Editing a minibinder against ribosomal RNA small subunit methyltransferase A

The target was ribosomal RNA small subunit methyltransferase A from unclassified Elusimicrobiota, or possibly one domain of it.

Target sequence: MPKYSQVFLNDKDICARIAAALEGASFDRLVEIGPGGGALTDFLFPEYGGRMCAVEIDKRLVPGLNAKFPGLEIVNTDFLHADLEKIAGPGKTAFIGNLPYECATPILEKTLLFAGLELAVFMFQKEVAHKILSAPGGPDYGYLTLLTGCRASSELLMEIKAESFQPVPAVDSSVVVFRPRRYFSDKAEELRVLNLVKKAFLHRRKTLVNSLALCGIDKAAAAAAVAQAGFKLNARPQEIPLDGFVRLAGLLAGK

Starting binder sequence: MEESMDYVGRILYKKAKKYFKTFKNDKEVKKFKKIFFELLKKENYFELYKIYLALKRYAKKLE

A model of the two together, with the target as the first chain:
């Protein structure tokens, strides 16, 4: 497992714009994920300090954060192992953070599952954000697109050139705003659909039928389901919108 | 104008507009409004956010 990938945002205009996105919602609690050296925290603490928490995995950064932000609640833990009910408390919670490259997807996934979520404002590598924001038929459309779409609406806030960070990363970044929007009322159905989506995209260059067959689904059953769902037998997984995967999951149930 | 704004501009404009309408006769709110639109036109989001926060704090005192 590589060490935490951290780059520090140097541009005050960018930090202010990211912080300002929080004005798009009303919430009781703010959780900052991975404050790092506190560049974004500088813009959050004056407004939200009395009702915010920072979750920082790197123990070495905690003393500096304590010195810069007296009274800021800091939880030194891995966000992926954190008890969000304890960190956020009751009521509506906003999340904000410059997410480390290697943990961005699971952090997003955990955040979107949190029942108290009101708003999330996350910075990703540009390529990750493209996957989140992609539409059916696009080259970046896939599992992350559909996972996010089941649980939230997503909107691009801004793109950030790599030169706005220290040290300069290899790629540009994007900030995405998420608002809760649940597609499924039945959690078991959601898990079935997302598991099917995951299988479908393991071999995204193959037809949907062939990709599913490689994952152990009977090929004849997969072909029948694809046809019954209204798609060509040579359809590729990126052609299938969410409601198409819902139909497929229903047709493949118990197979 | 609103449709062509950056995301942050749209959010801050929407929130600030409520204050401008509610307190349209307040002299300080009128000053905030003038500065706000100047900064929005310039796309100076650092100063726009600061002016917005000042407006928000002032408006809460009037409520």
């Amino acid at each position: 497992m590589p060490k935490y990938s951290q780059v520090f945002l140097n541009d005050k205009d960018i930090c202010a714009r990211i912080a300002a996105a929080l004005e798009g919602a009303s919430f009781d609690r703010l959780v900052e994920i991975g404050p790092g050296g506190g560049a974004l925290t500088d813009f959050l603490f004056p407004e939200y300090g009395g009702r915010m928490c920072a979750v920082e995995i790197d123990k070495r950064l905690v003393p500096g954060l304590n010195a810069k932000f007296p009274g800021l609640e800091i939880v030194n833990t891995d966000f992926l192992h954190a008890d969000l009910e304890k960190i956020a408390g009751p009521g509506k919670t906003a999340f904000i953070g410059n997410l480390p490259y290697e943990c961005a997807t699971p952090i997003l996934e955990k955040t979107l599952l949190f029942a108290g979520l009101e708003l999330a404002v996350f910075m990703f590598q540009k390529e990750v954000a493209h996957k989140i924001l992609s539409a059916p038929g696009g080259p970046d459309y896939g599992y992350l697109t559909l996972l996010t779409g089941c649980r939230a609406s997503s909107e691009l806030l801004m793109e950030i050139k790599a030169e706005s960070f220290q040290p300069v990363p290899a790629v540009d970044s994007s900030v995405v705003v998420f608002r809760p929007r649940r597609y499924f009322s039945d959690k078991a159905e959601e898990l079935r659909v997302l598991n099917l989506v995951k299988k479908a995209f393991l071999h995204r260059r193959k037809t949907l039928v062939n990709s599913l067959a490689l994952c152990g689904i009977d090929k004849a059953a997969a072909a029948a389901a694809v046809a019954q769902a209204g798609f060509k037998l040579n359809a590729r997984p990126q052609e299938i919108p969410l409601d198409g995967f819902v139909r497929l999951a229903g047709l493949l149930a118990g197979k | 104008m609103e449709e062509s704004m950056d995301y942050v501009g749209r959010i801050l404009y929407k929130k600030a507009k409520k204050y401008f309408k509610t307190f349209k006769n307040d002299k300080e709110v009128k000053k905030f409004k003038k500065i706000f639109f100047e900064l929005l036109k310039k796309e100076n989001y650092f100063e726009l956010y600061k002016i917005y926060l000042a407006l928000k704090r002032y408006a809460k005192k009037l409520e």

All structures and binding outcomes described here were computed, and none was measured.

Step 1. Three edits were made to the binder: R to M at position 10 and I to H at position 11 in helix 1, and Y to Q at position 52 in helix 3. R10 had formed a salt bridge with target E155, I11 had rested against target E23 and G24, and Y52 had lain against E23 and hydrogen-bonded to it. The variant was predicted to bind far worse and could not be placed reliably on the target. Disturbing several contacts at once was the likely cause, though no edit could be singled out.

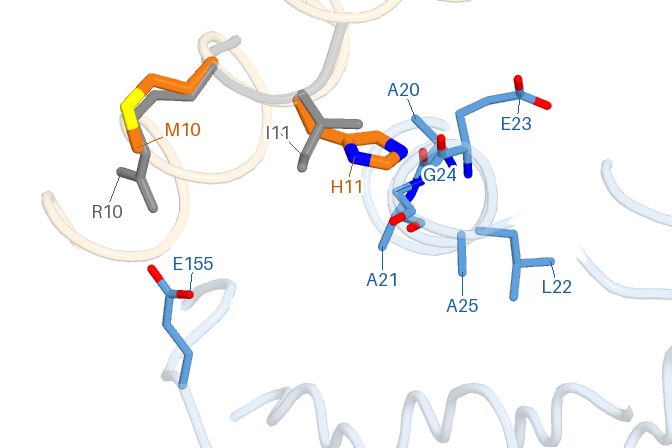
I to H at position 11 and R to M at position 10, overlaid on the earlier pose, with old side chains gray, new ones orange and target residues, including E23, G24 and E155, blue. These views use one predicted model apiece and draw its polar contacts as dashes; a bond that most other predictions lack is treated as absent in the text.

Step 2. Helix 3 received Y to D at position 45, F to K at position 46 and Y to W at position 49. Y45 had touched target R17, and Y49 had covered target A16, A19 and A20. F46 had lain against target K12, A16 and F43, with a backbone hydrogen bond to D13. The modelled interaction got much weaker, and no dependable arrangement emerged. Two new charges and a bulkier ring may together have fitted poorly on this largely nonpolar patch.

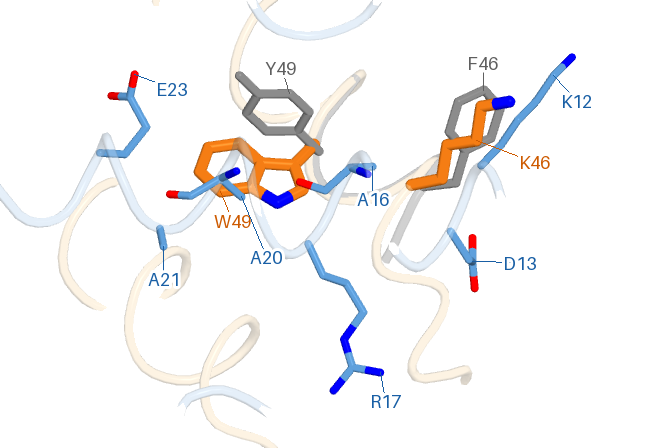
Y to W at position 49 and F to K at position 46, overlaid on the earlier pose near target K12, D13, A16 and A20.

Step 3. The edit was K to M at position 50 in helix 3, where the lysine had made no lasting contact with the target. It was predicted to weaken binding. M50 reached target F43, normally a favorable nonpolar pairing, so the contacts did not explain the loss.

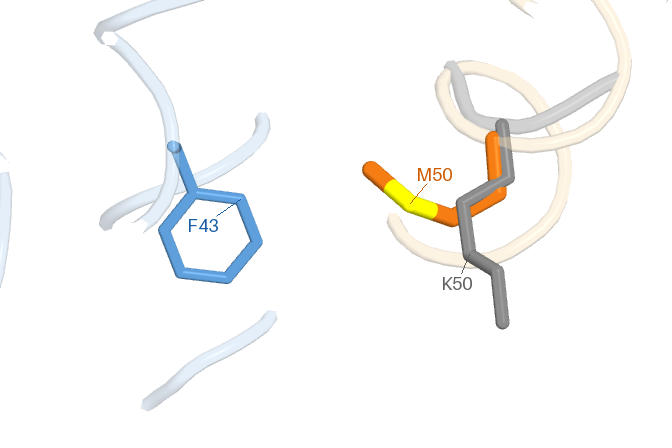
K to M at position 50, beside target F43.

Step 4. Helix 1 received V to D at position 8, whose valine had sat against target R17 and L157. Predicted binding became far weaker, and the binder had no well-defined placement. Although aspartate can pair with arginine, the cost of stripping water from a charge beside L157 probably outweighed any such gain.

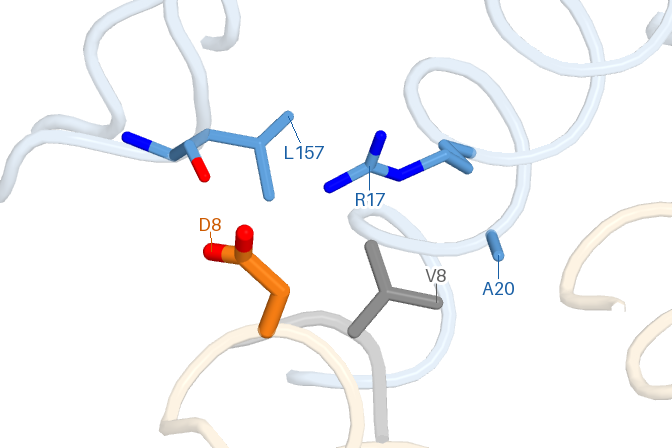
V to D at position 8, overlaid on the earlier pose near target R17, A20 and L157.

Step 5. The edit Y to N at position 52 replaced the ring that had leaned on target E23 and hydrogen-bonded to it. This design was predicted to bind much worse. N52 made no stable contact. Elsewhere, binder Y49 gained contact with target F43 and a hydrogen bond to its backbone, while binder R10 lost its salt bridge to target E155. Asparagine was probably too short to stand in for tyrosine, and the distant changes suggested that the binder had shifted.

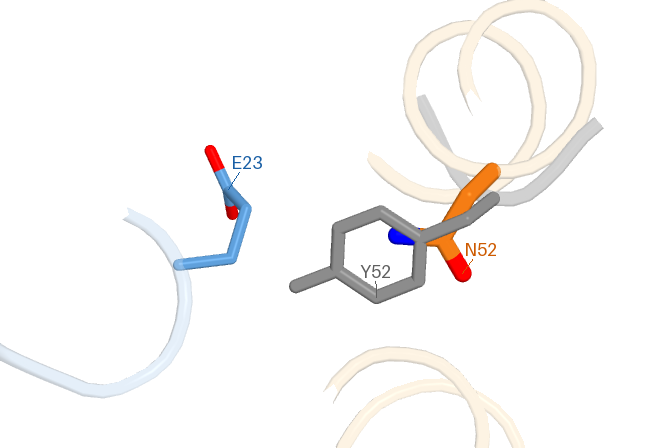
Y to N at position 52, with target E23.

Step 6. This step combined F to K at position 46, Y to I at position 49 and R to Y at position 57, all in helix 3. F46 and Y49 had covered the target surface around A16, while R57 had only grazed target E47. The set was predicted to weaken binding greatly, and it gave no trustworthy model of the complex. Losing both rings over the alanine patch was a plausible cause, but the edits were not separated.

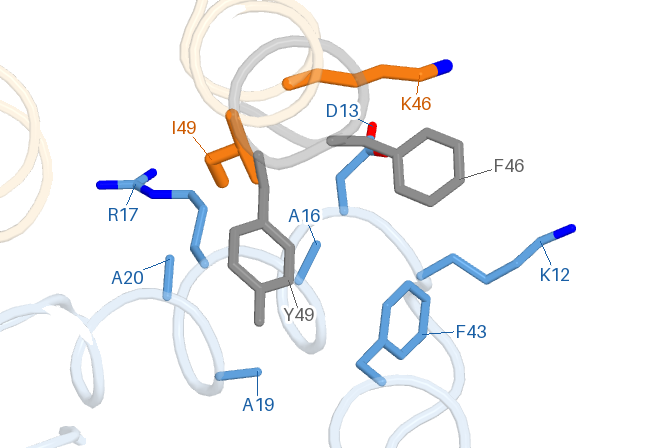
Y to I at position 49 and F to K at position 46, with target K12, A16, A19, A20 and F43.

Step 7. The edits were L to F at position 12 and K to R at position 15 in helix 1, with K to N at position 56 in helix 3. L12 had contacted target A20 and E23, K15 had brushed E23, and K56 had formed salt bridges with target E23 and E47. The modelled interaction became far weaker, with no reliable placement. Crowding at position 12, the lost charge at position 56, or both could have contributed.

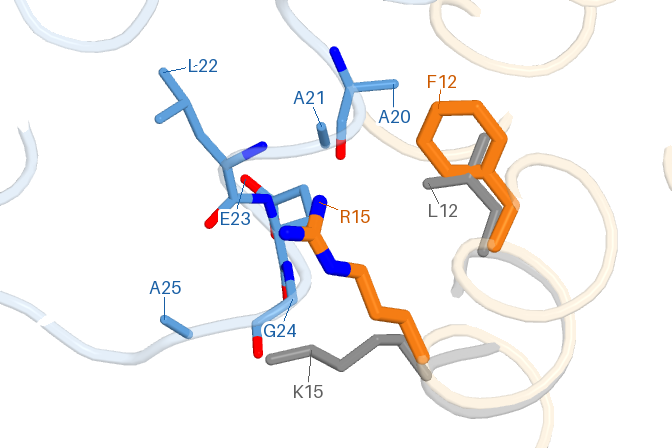
K to R at position 15 and L to F at position 12, overlaid on the earlier pose near target A20, E23 and G24.

Step 8. The edit R to K at position 10 changed the salt-bridge partner of target E155. Predicted binding stayed about the same, and the edit was not kept. K10 held no steady contact, which suggested that this salt bridge contributed little, as is common for ion pairs exposed to water.

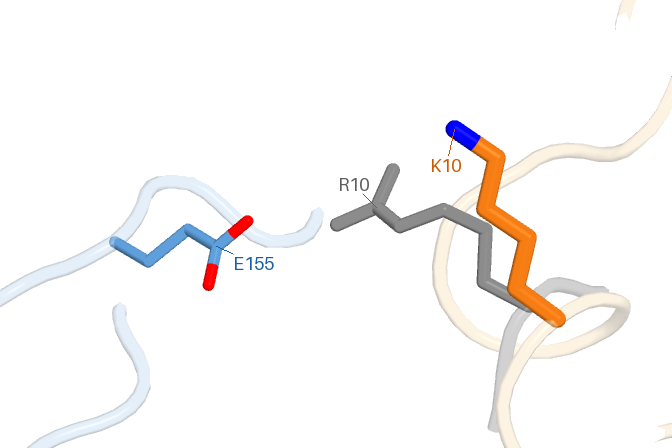
R to K at position 10, with target E155.

Step 9. The binder received L to I at position 12, Y to D at position 45 and Y to R at position 52. On the target, L12 had touched A20 and E23, Y45 had touched R17, and Y52 had hydrogen-bonded to E23. The variant was predicted to bind far worse, and its position on the target was uncertain. Both new charges complemented their target neighbours on paper, but apparently could not make up for the loss of two rings and the altered branching at position 12, taken together.

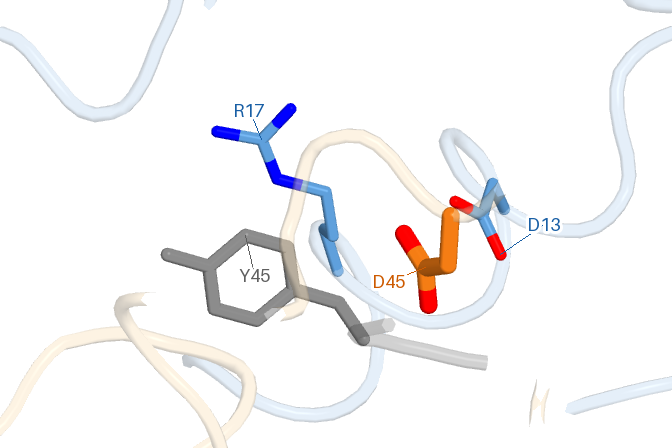
Y to D at position 45, overlaid on the earlier pose near target D13 and R17.

Step 10. The edit L to V at position 12 shortened a side chain that had rested on target A20 and E23. It was predicted to weaken binding sharply. V12 only just reached A20, while binder K15 settled against target E23, forming a salt bridge and a hydrogen bond to its backbone. These polar gains evidently did not replace the reach of leucine toward the small alanine.

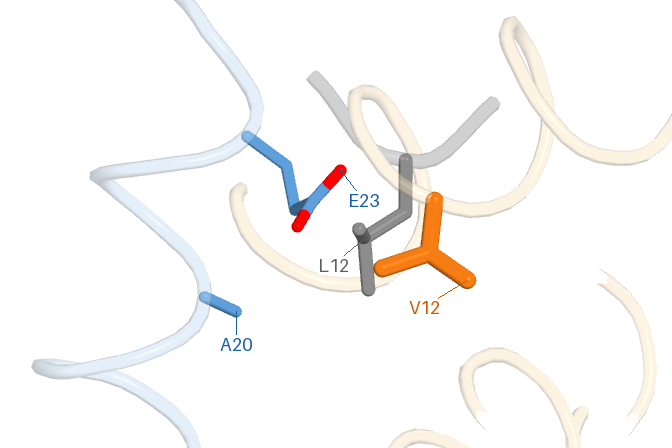
L to V at position 12, with target A20 and E23.

Step 11. The edits were I to V at position 11, K to Q at position 15 and F to Y at position 46. I11 had touched target E23 and G24, K15 had grazed E23, and F46 had lain against target K12, A16 and F43. The modelled interaction got stronger, and this variant replaced the start as the best design so far. All three side chains kept much the same neighbours, although the backbone hydrogen bond to target D13 was absent from this model. The contacts did not explain the gain, and no single edit could be credited.

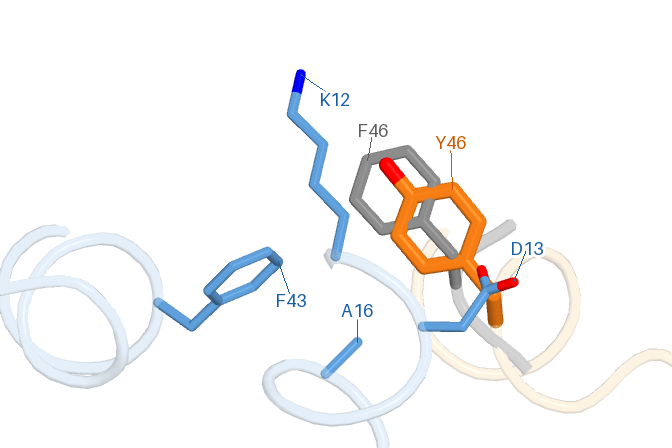
F to Y at position 46, among target K12, D13, A16 and F43.

Step 12. The edit K to M at position 50 was repeated on the best design so far, in which K50 still had no lasting target contact. Predicted binding was essentially unchanged, and lysine stayed. M50 again met target F43, so in two backgrounds this added nonpolar contact had brought no net benefit.

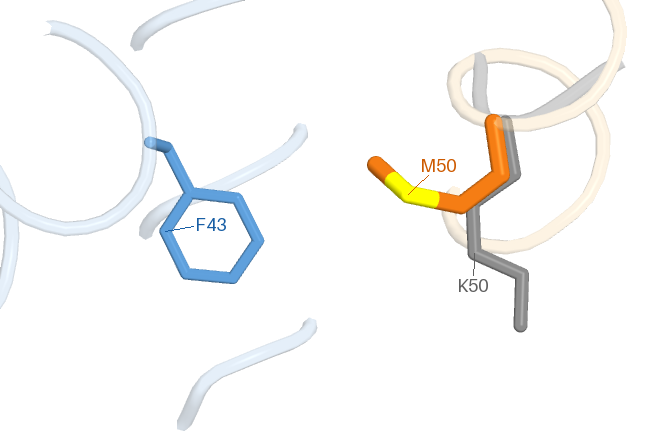
K to M at position 50, next to target F43.

Step 13. This step made V to N at position 11, Y to I at position 49 and L to N at position 53. V11 had contacted target E23 and G24, Y49 had covered target A16, A19 and A20, and L53 in helix 3 had leaned on target E47. The design was predicted to bind much worse. N11 hydrogen-bonded to the target backbone at A20 and E23, I49 touched target A16, R17 and A20, and N53 had no steady partner. Binder Q15 gained contact with target G24, while binder L12 lost target A20. The new hydrogen bonds seemed a poor trade for the disturbed nonpolar fit.

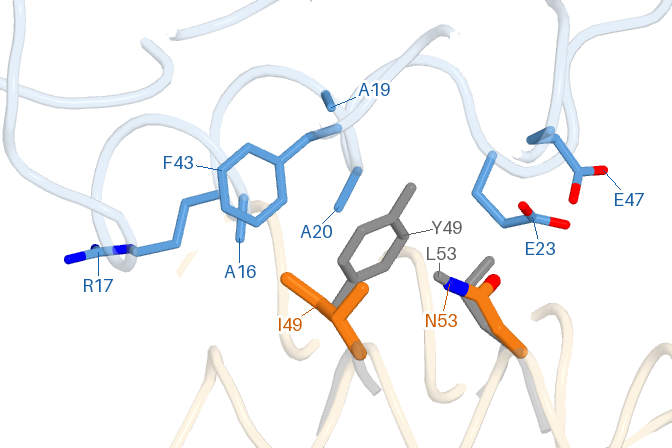
Y to I at position 49 and L to N at position 53, with target A16, R17, A19, A20 and E47.

Step 14. The edit was Q to H at position 15, where glutamine had lightly touched target E23. The modelled interaction got weaker. H15 formed a hydrogen bond to the backbone of E23, so no lost contact accounted for the result. The rigid ring may have been harder to accommodate than a flexible chain.

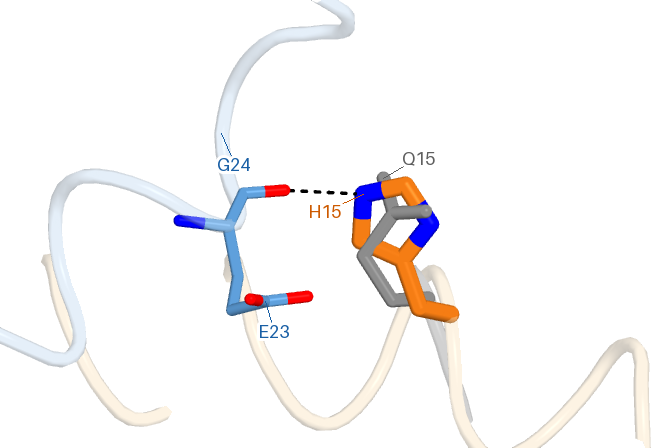
Q to H at position 15, with target E23 and G24.

Step 15. Helix 3 received K to Y at position 56, whose lysine had formed a salt bridge with target E23 in the best design so far. The edit was predicted to weaken binding greatly, and the binder could no longer be positioned with confidence. A bulky neutral ring was probably a poor substitute for a flexible positive charge near the acidic target residues E23 and E47.

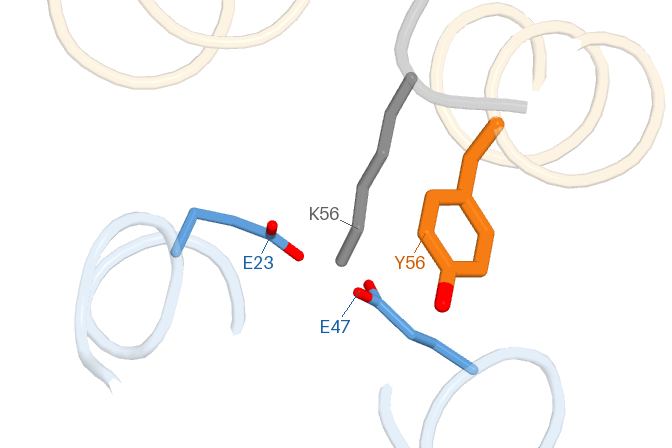
K to Y at position 56, with target E23 and E47.

Step 16. The edit was V to T at position 8, where valine had sat against target R17 and L157. It was predicted to strengthen binding and was carried into the best design so far. T8 kept the contact with R17 but not with L157, so the contacts alone did not explain the gain. Unlike aspartate, threonine preserved the branched shape and neutrality of valine, and its hydroxyl may have suited the polar surroundings of the arginine.

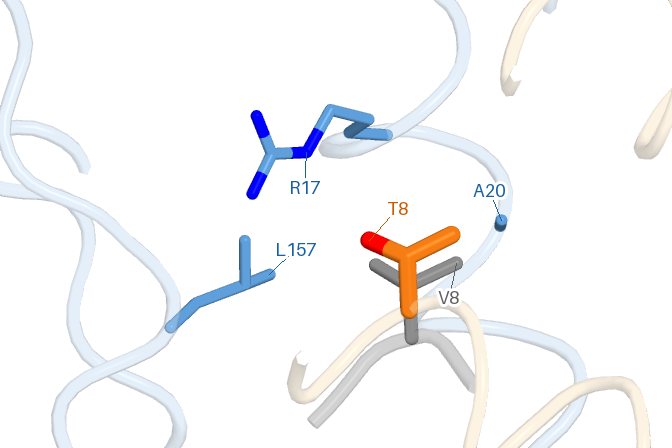
V to T at position 8, with target R17, A20 and L157.

Step 17. The edit K to E at position 27 reversed a charge in helix 2 that had made no stable target contact. The variant was predicted to bind about equally well and was not kept. E27 also found no partner, probably because it lay too far from the interface.

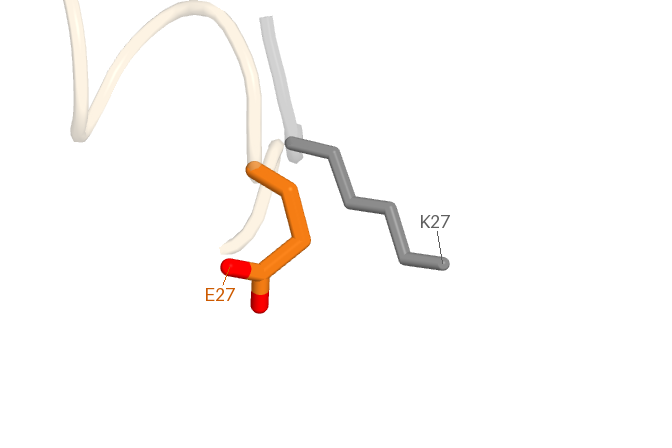
K to E at position 27, with no target residue close enough to draw.

Step 18. The edit was S to Q at position 4, in the loop before helix 1, where serine had no regular contact with the target. The modelled interaction hardly changed, and serine was retained. The longer Q4 made no steady contact either, which likely explained the lack of effect.

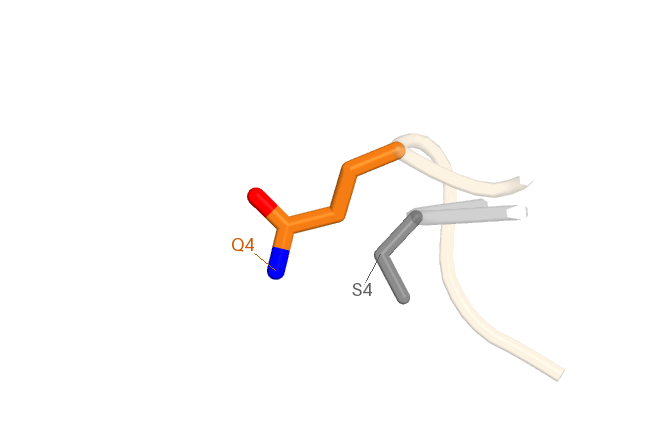
S to Q at position 4, with no target residue near enough to show.

The best design overall came from step 16 and was predicted to bind far better than the start, with a confidently modelled interface. It carried V to T at position 8, I to V at position 11, K to Q at position 15 and F to Y at position 46.

Final binder sequence: MEESMDYTGRVLYKQAKKYFKTFKNDKEVKKFKKIFFELLKKENYYELYKIYLALKRYAKKLE

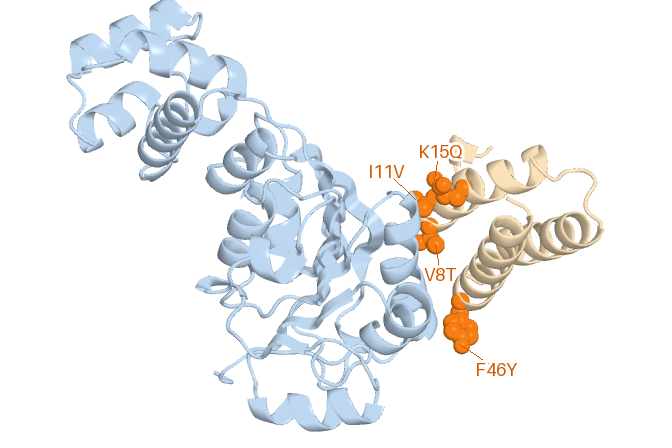
The final complex, with the target pale blue, the binder pale orange and the side chains that differ from the start as orange spheres.

The predictions favored a binder that covered target A16, A19 and A20 with large side chains from helices 1 and 3 and closely surrounded target E23. Single edits gave the clearest support to a leucine's reach at binder position 12, a long hydrogen-bonding ring at position 52, and a positive charge at position 56, which paired with target E23 and E47 in the final model. At position 8, beside target R17, they favored a small, branched, neutral residue, with threonine the best of those tried.

Evidence for rings at binder positions 45, 46 and 49, and for aliphatic residues at 11 and 53, came only from combined edits. The final model also placed binder Y7 against target A21, E155, L157 and V177, with salt bridges from binder D6 to target R17 and from binder R57 to target E47, but none of these was tested alone. Lysine could stand in for arginine at position 10, and the edits at positions 4 and 27 mattered little.

The predictions disfavored aspartate at binder position 8, histidine at 15, shorter side chains at 12 and 52, and tyrosine at 56, and they gave no reason to put methionine at 50. More broadly, they favored keeping the close nonpolar and aromatic fit over trading it for new charges or hydrogen bonds.